# Changes to an antibody Fv against UPF0102 protein DCR65_00525

The target was UPF0102 protein DCR65_00525, from Gammaproteobacteria.

Target sequence: MTRHVEPPAPPADQRHARGRAAEQAALTAAESAGFSLVARNYRCRRGEIDLILTDQGVLVFVEVRYRSHPAFGDGAASITATKRRRIIAAATHFLGTCYRRTLPPCRFDVVSVSPPNYRVDWIRNAFGLDF

Starting Fv, numbered sequentially along VH and VL: VH: QVQLVQSGAEVKKPGSSVKVSCKASGGTLSDYYIHWVRQAPGQGLEWMGGINPEEGITDYNQRFKGRVTITADESTSTAYMELSSLRSEDTAVYYCARSLILYGVIVPIDYWGQGTLVTVSS VL: DIVMTQTPLSLSVTPGQPASISCRSSQSLPEIFNSIYLHWYLQKPGQSPQLLIYFASKRASGVPDRFSGSGSGTDFTLKISRVEAEDVGVYYCMQQQPLPSTFGQGTKLEIK

In silico complex, binder last:
Amino acid sequence: MTRHVEPPAPPADQRHARGRAAEQAALTAAESAGFSLVARNYRCRRGEIDLILTDQGVLVFVEVRYRSHPAFGDGAASITATKRRRIIAAATHFLGTCYRRTLPPCRFDVVSVSPPNYRVDWIRNAFGLDF
Amino acid sequence: QVQLVQSGAEVKKPGSSVKVSCKASGGTLSDYYIHWVRQAPGQGLEWMGGINPEEGITDYNQRFKGRVTITADESTSTAYMELSSLRSEDTAVYYCARSLILYGVIVPIDYWGQGTLVTVSS
Amino acid sequence: DIVMTQTPLSLSVTPGQPASISCRSSQSLPEIFNSIYLHWYLQKPGQSPQLLIYFASKRASGVPDRFSGSGSGTDFTLKISRVEAEDVGVYYCMQQQPLPSTFGQGTKLEIK
Repeated sequence: MTRHVEPPAPPADQRHARGRAAEQAALTAAESAGFSLVARNYRCRRGEIDLILTDQGVLVFVEVRYRSHPAFGDGAASITATKRRRIIAAATHFLGTCYRRTLPPCRFDVVSVSPPNYRVDWIRNAFGLDF
Repeated sequence: QVQLVQSGAEVKKPGSSVKVSCKASGGTLSDYYIHWVRQAPGQGLEWMGGINPEEGITDYNQRFKGRVTITADESTSTAYMELSSLRSEDTAVYYCARSLILYGVIVPIDYWGQGTLVTVSS
Repeated sequence: DIVMTQTPLSLSVTPGQPASISCRSSQSLPEIFNSIYLHWYLQKPGQSPQLLIYFASKRASGVPDRFSGSGSGTDFTLKISRVEAEDVGVYYCMQQQPLPSTFGQGTKLEIK
């Protein structure tokens, strides 16, 4: 037996509350590490990104994920190509809107938040641009 | 294969203007930032500027300020570079080149046009 | 404006031997999305430039693995592990960001 039957997803209102709590846990961890908040839940037609932060002059685009089982391949390697493209679209829209001629140093980070107690696992430089 | 096809060679007198065209085939012009780069005979490459055709936003190398106008016509998939007040030192091959556009982020140039020789002589 | 300085400006190499070209920027180049916008182009005689290496170290499609790029900050290197006759031409480094984009002076590679 190579797989268990996955548990049912929590109700939609509970998932939204967990998502907001996971995002807050990530932000709290980032602020404790000296990051500053630029934007939350930035959206454009082609994508969205959970957090935009600065870290010592570097612009950091953060995808936050809540995972009930940390061993299910959470992290940069488990983010689908489609999801990465949506994150890139939101980031590049933000840069085009806010930074025209001179782009700042910037990176993509992924944060996994998991039980118990919203444990934060931060992956710096999780992925880059693809062609 | 996507191609950038440029207009033919031109001979111009000092003080006049030249307008070089760059037609994209095999793709949509608005997907690309179009760069203009020139190369004087026996010399290196010099970036002149570029355009994001979707937004109509141009960037110019300040060295050419006031003399270069870059435009695009999406209906014909053609970009243009006009250089005015020509001097003999403007004799060069003028290239257009493309980069994929990601909302103002210019990725690497992955294809160059064939080049257009502009000769400025009295 | 960022000045890109290539050394050497001319290189004469016996076929099968390695070659190395240095490119130095007047300012540290930023990492944008985990990428340094430093690229290498080859202009073969009579041709338009073609992309060899992008983001300092990534080979463009169809480029042989004998070509490699490295570097960060202000110092970048293009290496050819074994030079072949088809490698003749002028090599340019280019910083693409910040604007204006600028090129090195070029390095002419010839076969002995």

Every structure and binding outcome here came from computed predictions, not from measurement.

## Step 1: VH p.Tyr103Phe

With VH p.Tyr103Phe present, the binder's predicted hold loosened relative to its parent, the starting Fv. This CDR-H3 tyrosine had only grazed target Ala89 and Thr92, yet without its hydroxyl the complex could not be modelled reliably. Such light contacts did not explain the loss.

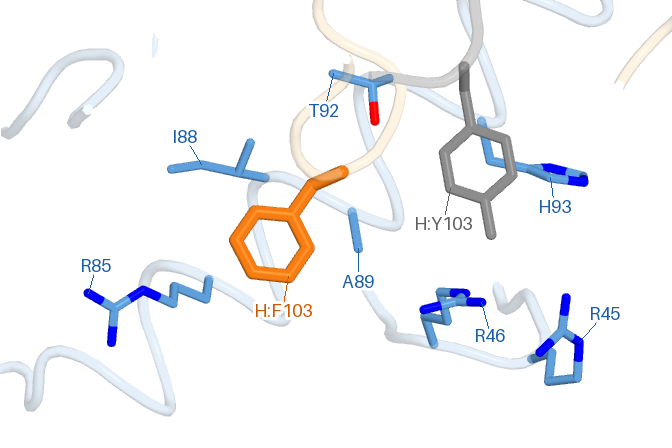
VH p.Tyr103Phe is overlaid on the parent's pose, with the old side chain gray, the new one orange and target residues, including Ala89 and Thr92, blue. These views use one predicted model apiece and draw its polar contacts as dashes; the description keeps to bonds found in a majority of the models.

## Step 2: VL p.Phe33Ile

VL p.Phe33Ile was flagged in prediction as probably looser than the parent. In CDR-L1, Phe33 had nestled among target Phe61, Ala91, Thr92, Leu95, Cys106, Phe108 and Leu129, with a backbone hydrogen bond to Cys106. The variant's placement was uncertain; a shorter, branched side chain may have filled this hydrophobic pocket poorly.

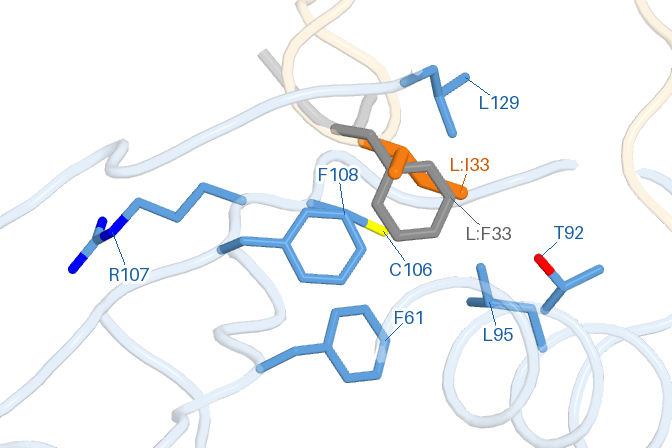
VL p.Phe33Ile is shown with target Phe61, Leu95 and Phe108.

## Step 3: VH p.Asp59Thr and VL p.Phe33Trp

The variant combining VH p.Asp59Thr and VL p.Phe33Trp was predicted to bind less tightly than the parent. Threonine removed the charge behind a CDR-H2 salt bridge to target Arg101, while tryptophan enlarged the pocket-filling ring. No dependable arrangement emerged, and this step could not separate their effects.

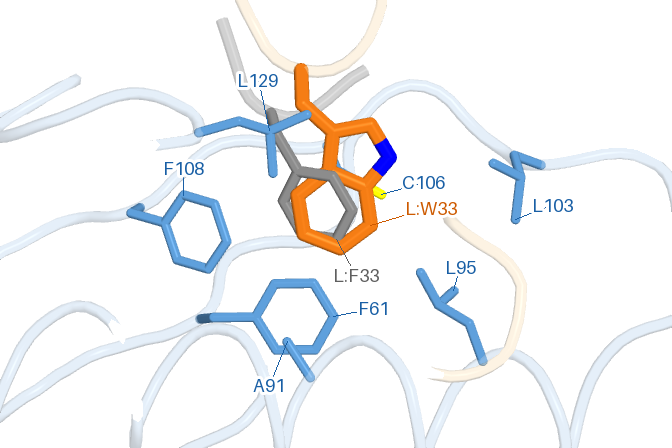
VL p.Phe33Trp is shown with target Phe61, Leu95 and Leu103.

## Step 4: VL p.Phe33Tyr and p.Asn34Tyr

Under VL p.Phe33Tyr and p.Asn34Tyr, computed affinity went down. VL Asn34 had hydrogen-bonded to the target backbone at Cys106, Asn125 and Phe127. Losing its compact amide, or pushing a hydroxyl into the neighbouring pocket, could have been costly, but the model was too uncertain to say.

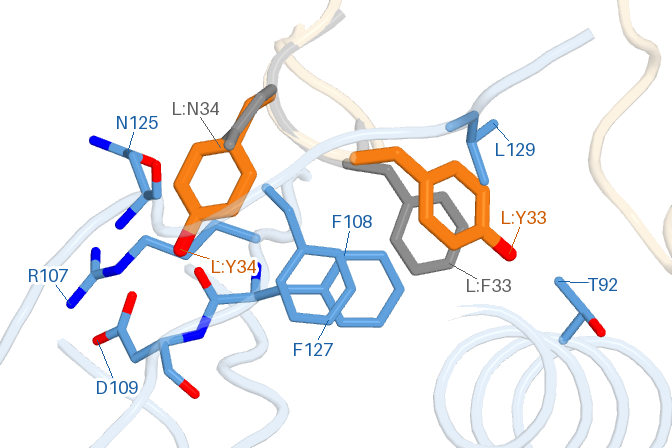
VL p.Phe33Tyr and p.Asn34Tyr are overlaid on the parent's pose near target Phe108, Asn125 and Phe127.

## Step 5: VL p.Phe33Trp

With VL p.Phe33Trp alone, the modelled hold loosened. The Fv again lacked a reliable placement, so tryptophan was enough to unsettle this parent even with VH Asp59 intact. Perhaps the larger ring was hard to accommodate in this setting.

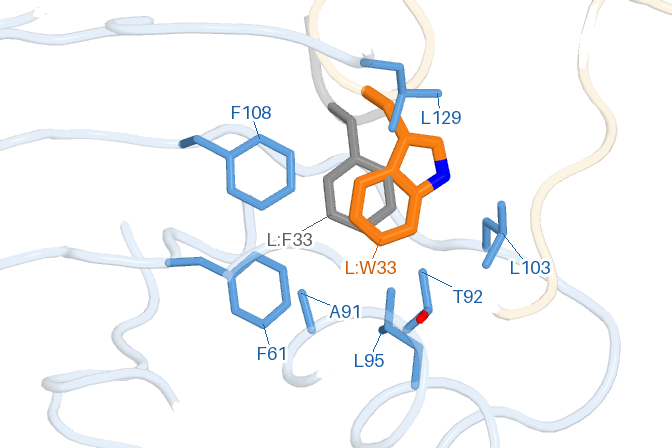
VL p.Phe33Trp is shown with target Ala91, Thr92 and Phe108.

## Step 6: VL p.Glu31Asn

VL p.Glu31Asn registered as probably indistinguishable from the parent in predicted binding, and was not kept. Both CDR-L1 residues made the same backbone-to-backbone hydrogen bond with target Cys106, which suggested that the negative charge contributed little.

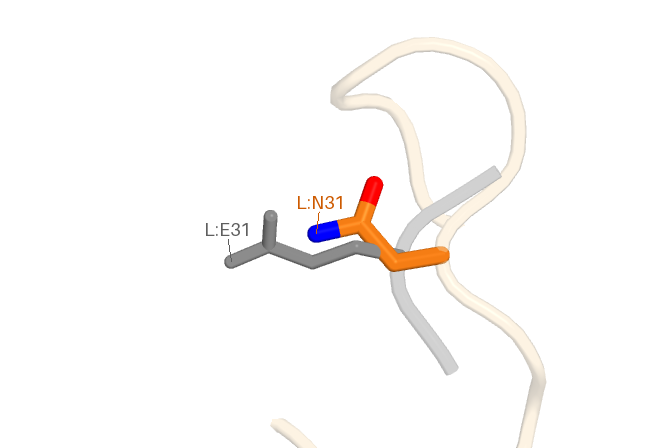
VL p.Glu31Asn is shown with no target residue close enough to draw.

## Step 7: VH p.Tyr103Gln

The VH p.Tyr103Gln variant was expected to bind about as tightly as the parent, which stayed in place. Glutamine exchanged tyrosine's faint contacts for packing against target Arg85 and a backbone hydrogen bond to Thr92. Taken with the phenylalanine result, this hinted that a polar tip mattered more here than a ring.

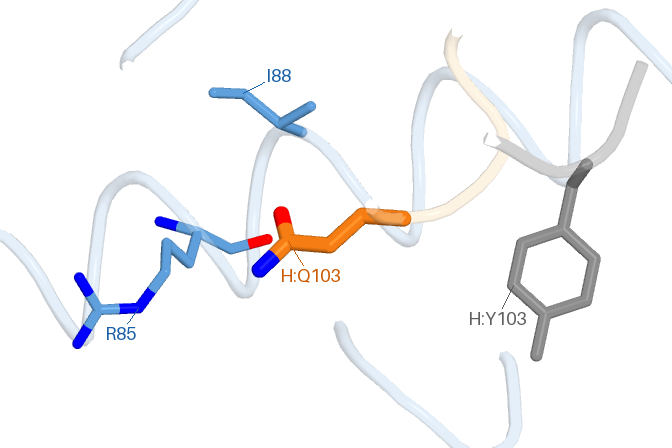
VH p.Tyr103Gln is shown near target Arg85 and Ile88, with the parent overlaid on the new pose.

## Step 8: VL p.Pro98Gln

Under VL p.Pro98Gln, predicted affinity rose sharply, and the variant became the parent. In CDR-L3, proline had only brushed target Thr102; glutamine lay against it and formed a hydrogen bond. VL Gln97 gained a backbone hydrogen bond with target Leu103, VL Tyr37 met that same leucine, and VH Tyr103 reached target Ile88.

Packing was lost between VL Phe33 and target Ala91, and between VL Asn34 and target Asn125. Proline restricts the backbone, so replacing it plausibly let CDR-L3 settle along the target loop.

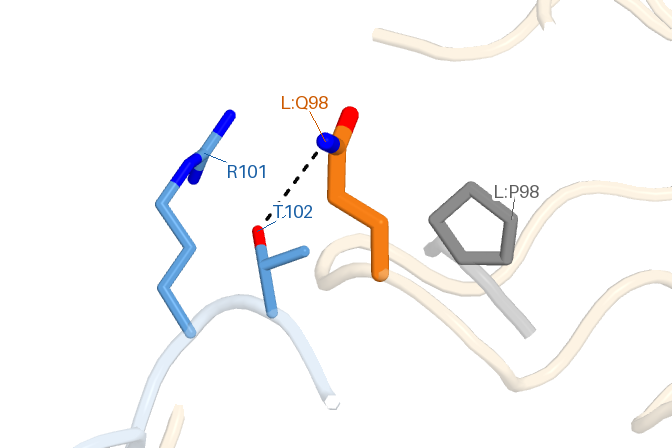
VL p.Pro98Gln is shown with target Arg101 and Thr102.

## Step 9: VL p.Glu31Met and p.Ile32Trp

Once VL p.Glu31Met and p.Ile32Trp were present, the predicted hold loosened greatly. VL Ile32 had rested against target Leu103 and Cys106, whereas the variant could not be positioned with confidence. Crowding by tryptophan was a plausible cause, although neither change was tested alone.

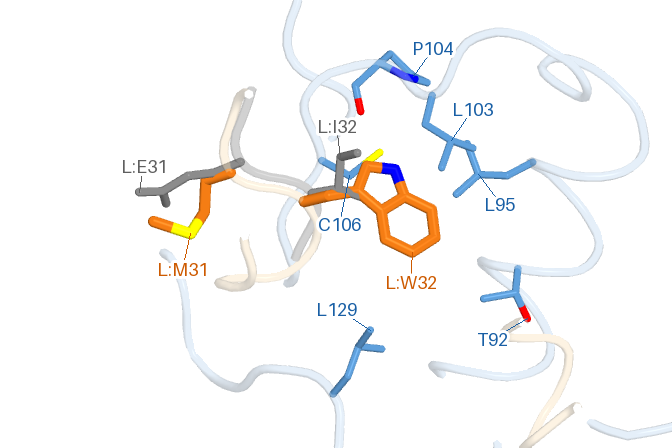
VL p.Glu31Met and p.Ile32Trp are shown with target Leu103, Pro104 and Cys106.

## Step 10: VL p.Phe33Trp

On the parent carrying VL Gln98, VL p.Phe33Trp was flagged as probably leaving computed binding unchanged, and was not kept. Tryptophan preserved the backbone bond to target Cys106 and traded contacts with Phe61 and Arg107 for Ala91 and Thr92, apparently an even exchange.

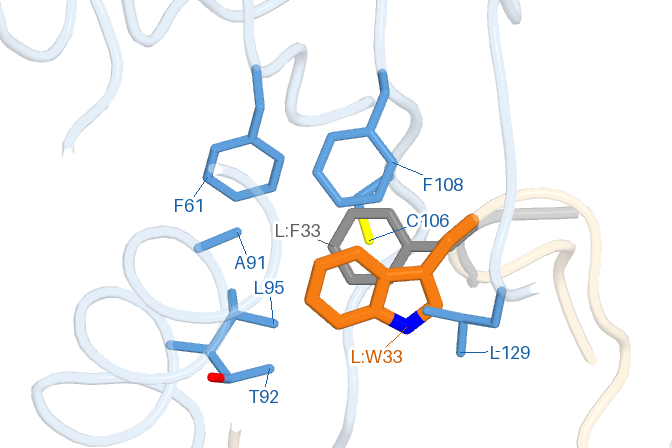
VL p.Phe33Trp is shown with target Phe61, Ala91 and Thr92.

## Step 11: VH p.Gly104Tyr

The VH p.Gly104Tyr variant was predicted to bind more tightly than the parent, and replaced it. This CDR-H3 glycine had offered only a backbone hydrogen bond to target Thr92. Tyrosine instead lay against target Arg46 and the helical residues Ala89, Thr92 and His93, probably covering surface that glycine had left bare.

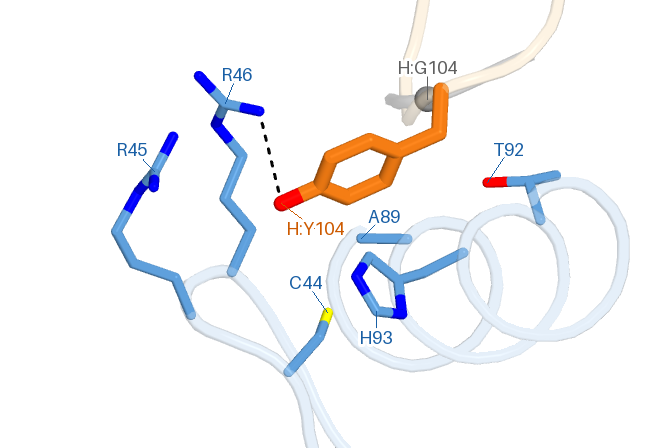
VH p.Gly104Tyr is shown with target Arg46, Ala89, Thr92 and His93.

## Step 12: VL p.Phe33Trp

Under VL p.Phe33Trp, now alongside VH Tyr104, computed affinity fell steeply. The ring still occupied the pocket, gaining target Ala91 and Thr92 and losing Arg107. Elsewhere, VH Asp59 lost its salt bridge, which in this parent ran to target Arg100. These differences did not fully explain so large a fall, but the effect of tryptophan evidently depended on its parent.

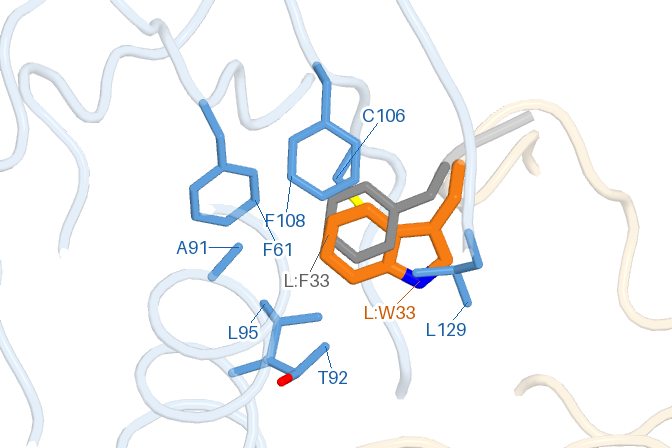
VL p.Phe33Trp is shown with target Phe61, Leu95 and Leu129.

## Step 13: VL p.Phe33Val and p.Tyr37Ile

With VL p.Phe33Val and p.Tyr37Ile in place, the modelled hold loosened. Valine kept the backbone bond to target Cys106 and touched Gly128, but no longer reached Phe61, Leu95 or Arg107. VL Ile37 only skimmed target Leu103, where tyrosine had packed. New contacts from VH Glu55, Ile101 and Leu102 to target His93, Phe131 and Arg46, respectively, seemingly could not make up for the missing rings.

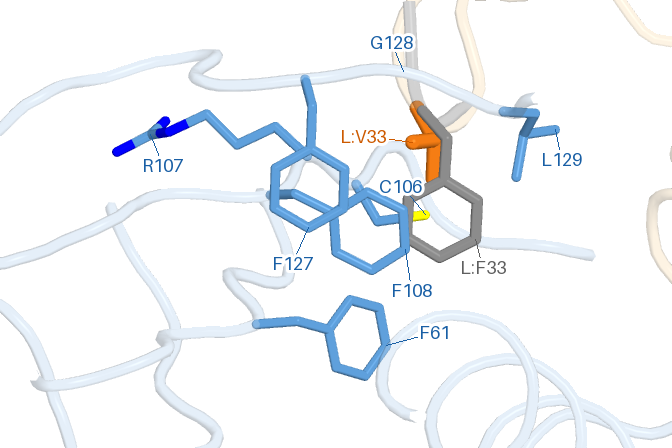
VL p.Phe33Val is shown with target Cys106, Phe108 and Gly128.

## Step 14: VH p.Val107Gly and VL p.Glu31Trp

The pairing of VH p.Val107Gly and VL p.Glu31Trp was predicted to be probably tighter than the parent, and both changes were carried forward. The contacts did not explain the gain. Glycine in CDR-H3 gave up most of valine's contact with target Phe131, tryptophan merely kept the backbone bond to target Cys106, and VL Gln98 lost its hydrogen bond to target Thr102.

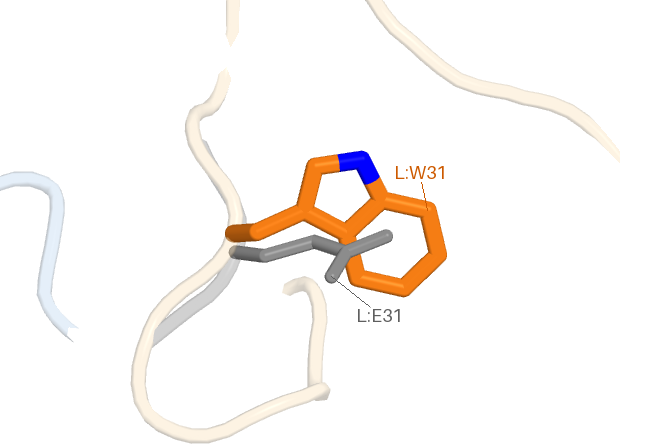
VL p.Glu31Trp is shown with no target residue within drawing range.

## Step 15: VH p.Gly107Val and VL p.Phe33Leu

The variant with VH p.Gly107Val and VL p.Phe33Leu was expected to bind less tightly than the parent. Valine regained its packing against target Phe131, and leucine touched the same target residues as phenylalanine, while VL Asn34 lost the packing against target Asn125 that this parent had. Leucine may have filled the pocket less snugly, but neither change could be blamed separately.

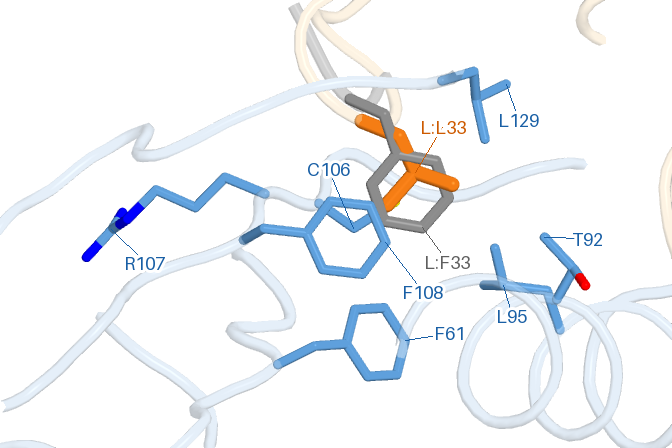
VL p.Phe33Leu is shown with target Phe61, Leu95 and Phe108.

## Step 16: VL p.Pro30Val

Under VL p.Pro30Val, predicted affinity dropped sharply. The CDR-L1 proline had sat against target Pro105; valine found no lasting contact, and the Fv shifted. VH Asp59 lost its salt bridge to target Arg100, VH Tyr103 left target Arg85 and Ile88 for Thr92 and His93, and VH Leu100 met target Phe131. Proline's rigid ring may have held CDR-L1 in register.

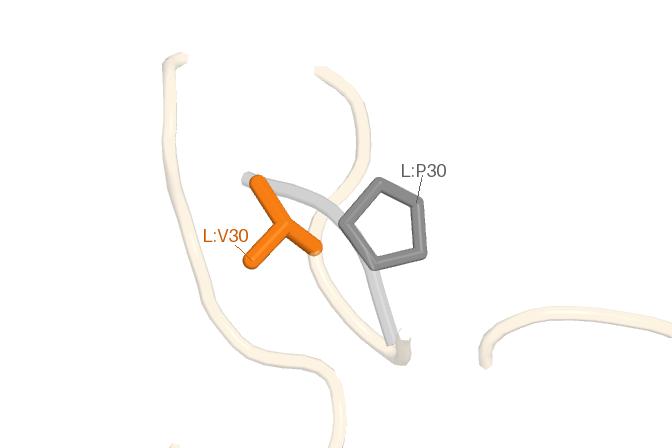
VL p.Pro30Val is shown with the parent overlaid on the new pose and no target residue near enough to draw.

## The final design

The best design of the series carried VL p.Pro98Gln, VH p.Gly104Tyr, VH p.Val107Gly and VL p.Glu31Trp. Its predicted binding ranked far above that of the starting Fv, and its interface was modelled with confidence.

Final sequence: VH: QVQLVQSGAEVKKPGSSVKVSCKASGGTLSDYYIHWVRQAPGQGLEWMGGINPEEGITDYNQRFKGRVTITADESTSTAYMELSSLRSEDTAVYYCARSLILYYVIGPIDYWGQGTLVTVSS VL: DIVMTQTPLSLSVTPGQPASISCRSSQSLPWIFNSIYLHWYLQKPGQSPQLLIYFASKRASGVPDRFSGSGSGTDFTLKISRVEAEDVGVYYCMQQQQLPSTFGQGTKLEIK

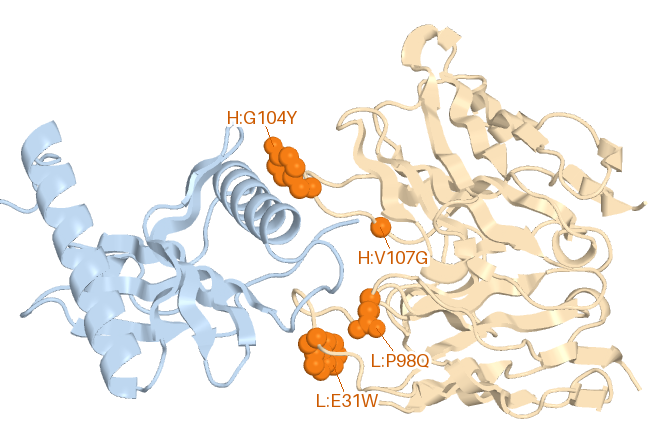
The whole final complex is shown with the target pale blue, the binder pale orange and the side chains that differ from the start as orange spheres.

## What this target wanted from a binder

The predictions favored a CDR-L1 anchor: backbone hydrogen bonds from VL positions 31 and 33 to the target strand at Cys106, with VL Phe33 among target Phe61, Leu95, Phe108 and Leu129. No variant replacing that phenylalanine improved on its parent. Around it, they favored rigid VL Pro30 and, on the evidence of paired changes only, VL Ile32, Asn34 and Tyr37. VL position 31, bonded through its backbone, accepted quite different side chains.

Along the target loop from Arg100 to Leu103, the models preferred polar glutamine to proline at VL 98, flanked by backbone bonds from VL Gln97 and Leu99, with acidic VH Asp59 facing target Arg100. Against the target helix, they favored a polar-tipped residue at VH 103 and tyrosine at VH 104. VH Gly107 and VL Trp31 were supported only as a pair. The changes to avoid were replacing VL Pro30, stripping the hydroxyl from VH Tyr103, and putting either an aliphatic side chain or a larger ring at VL 33.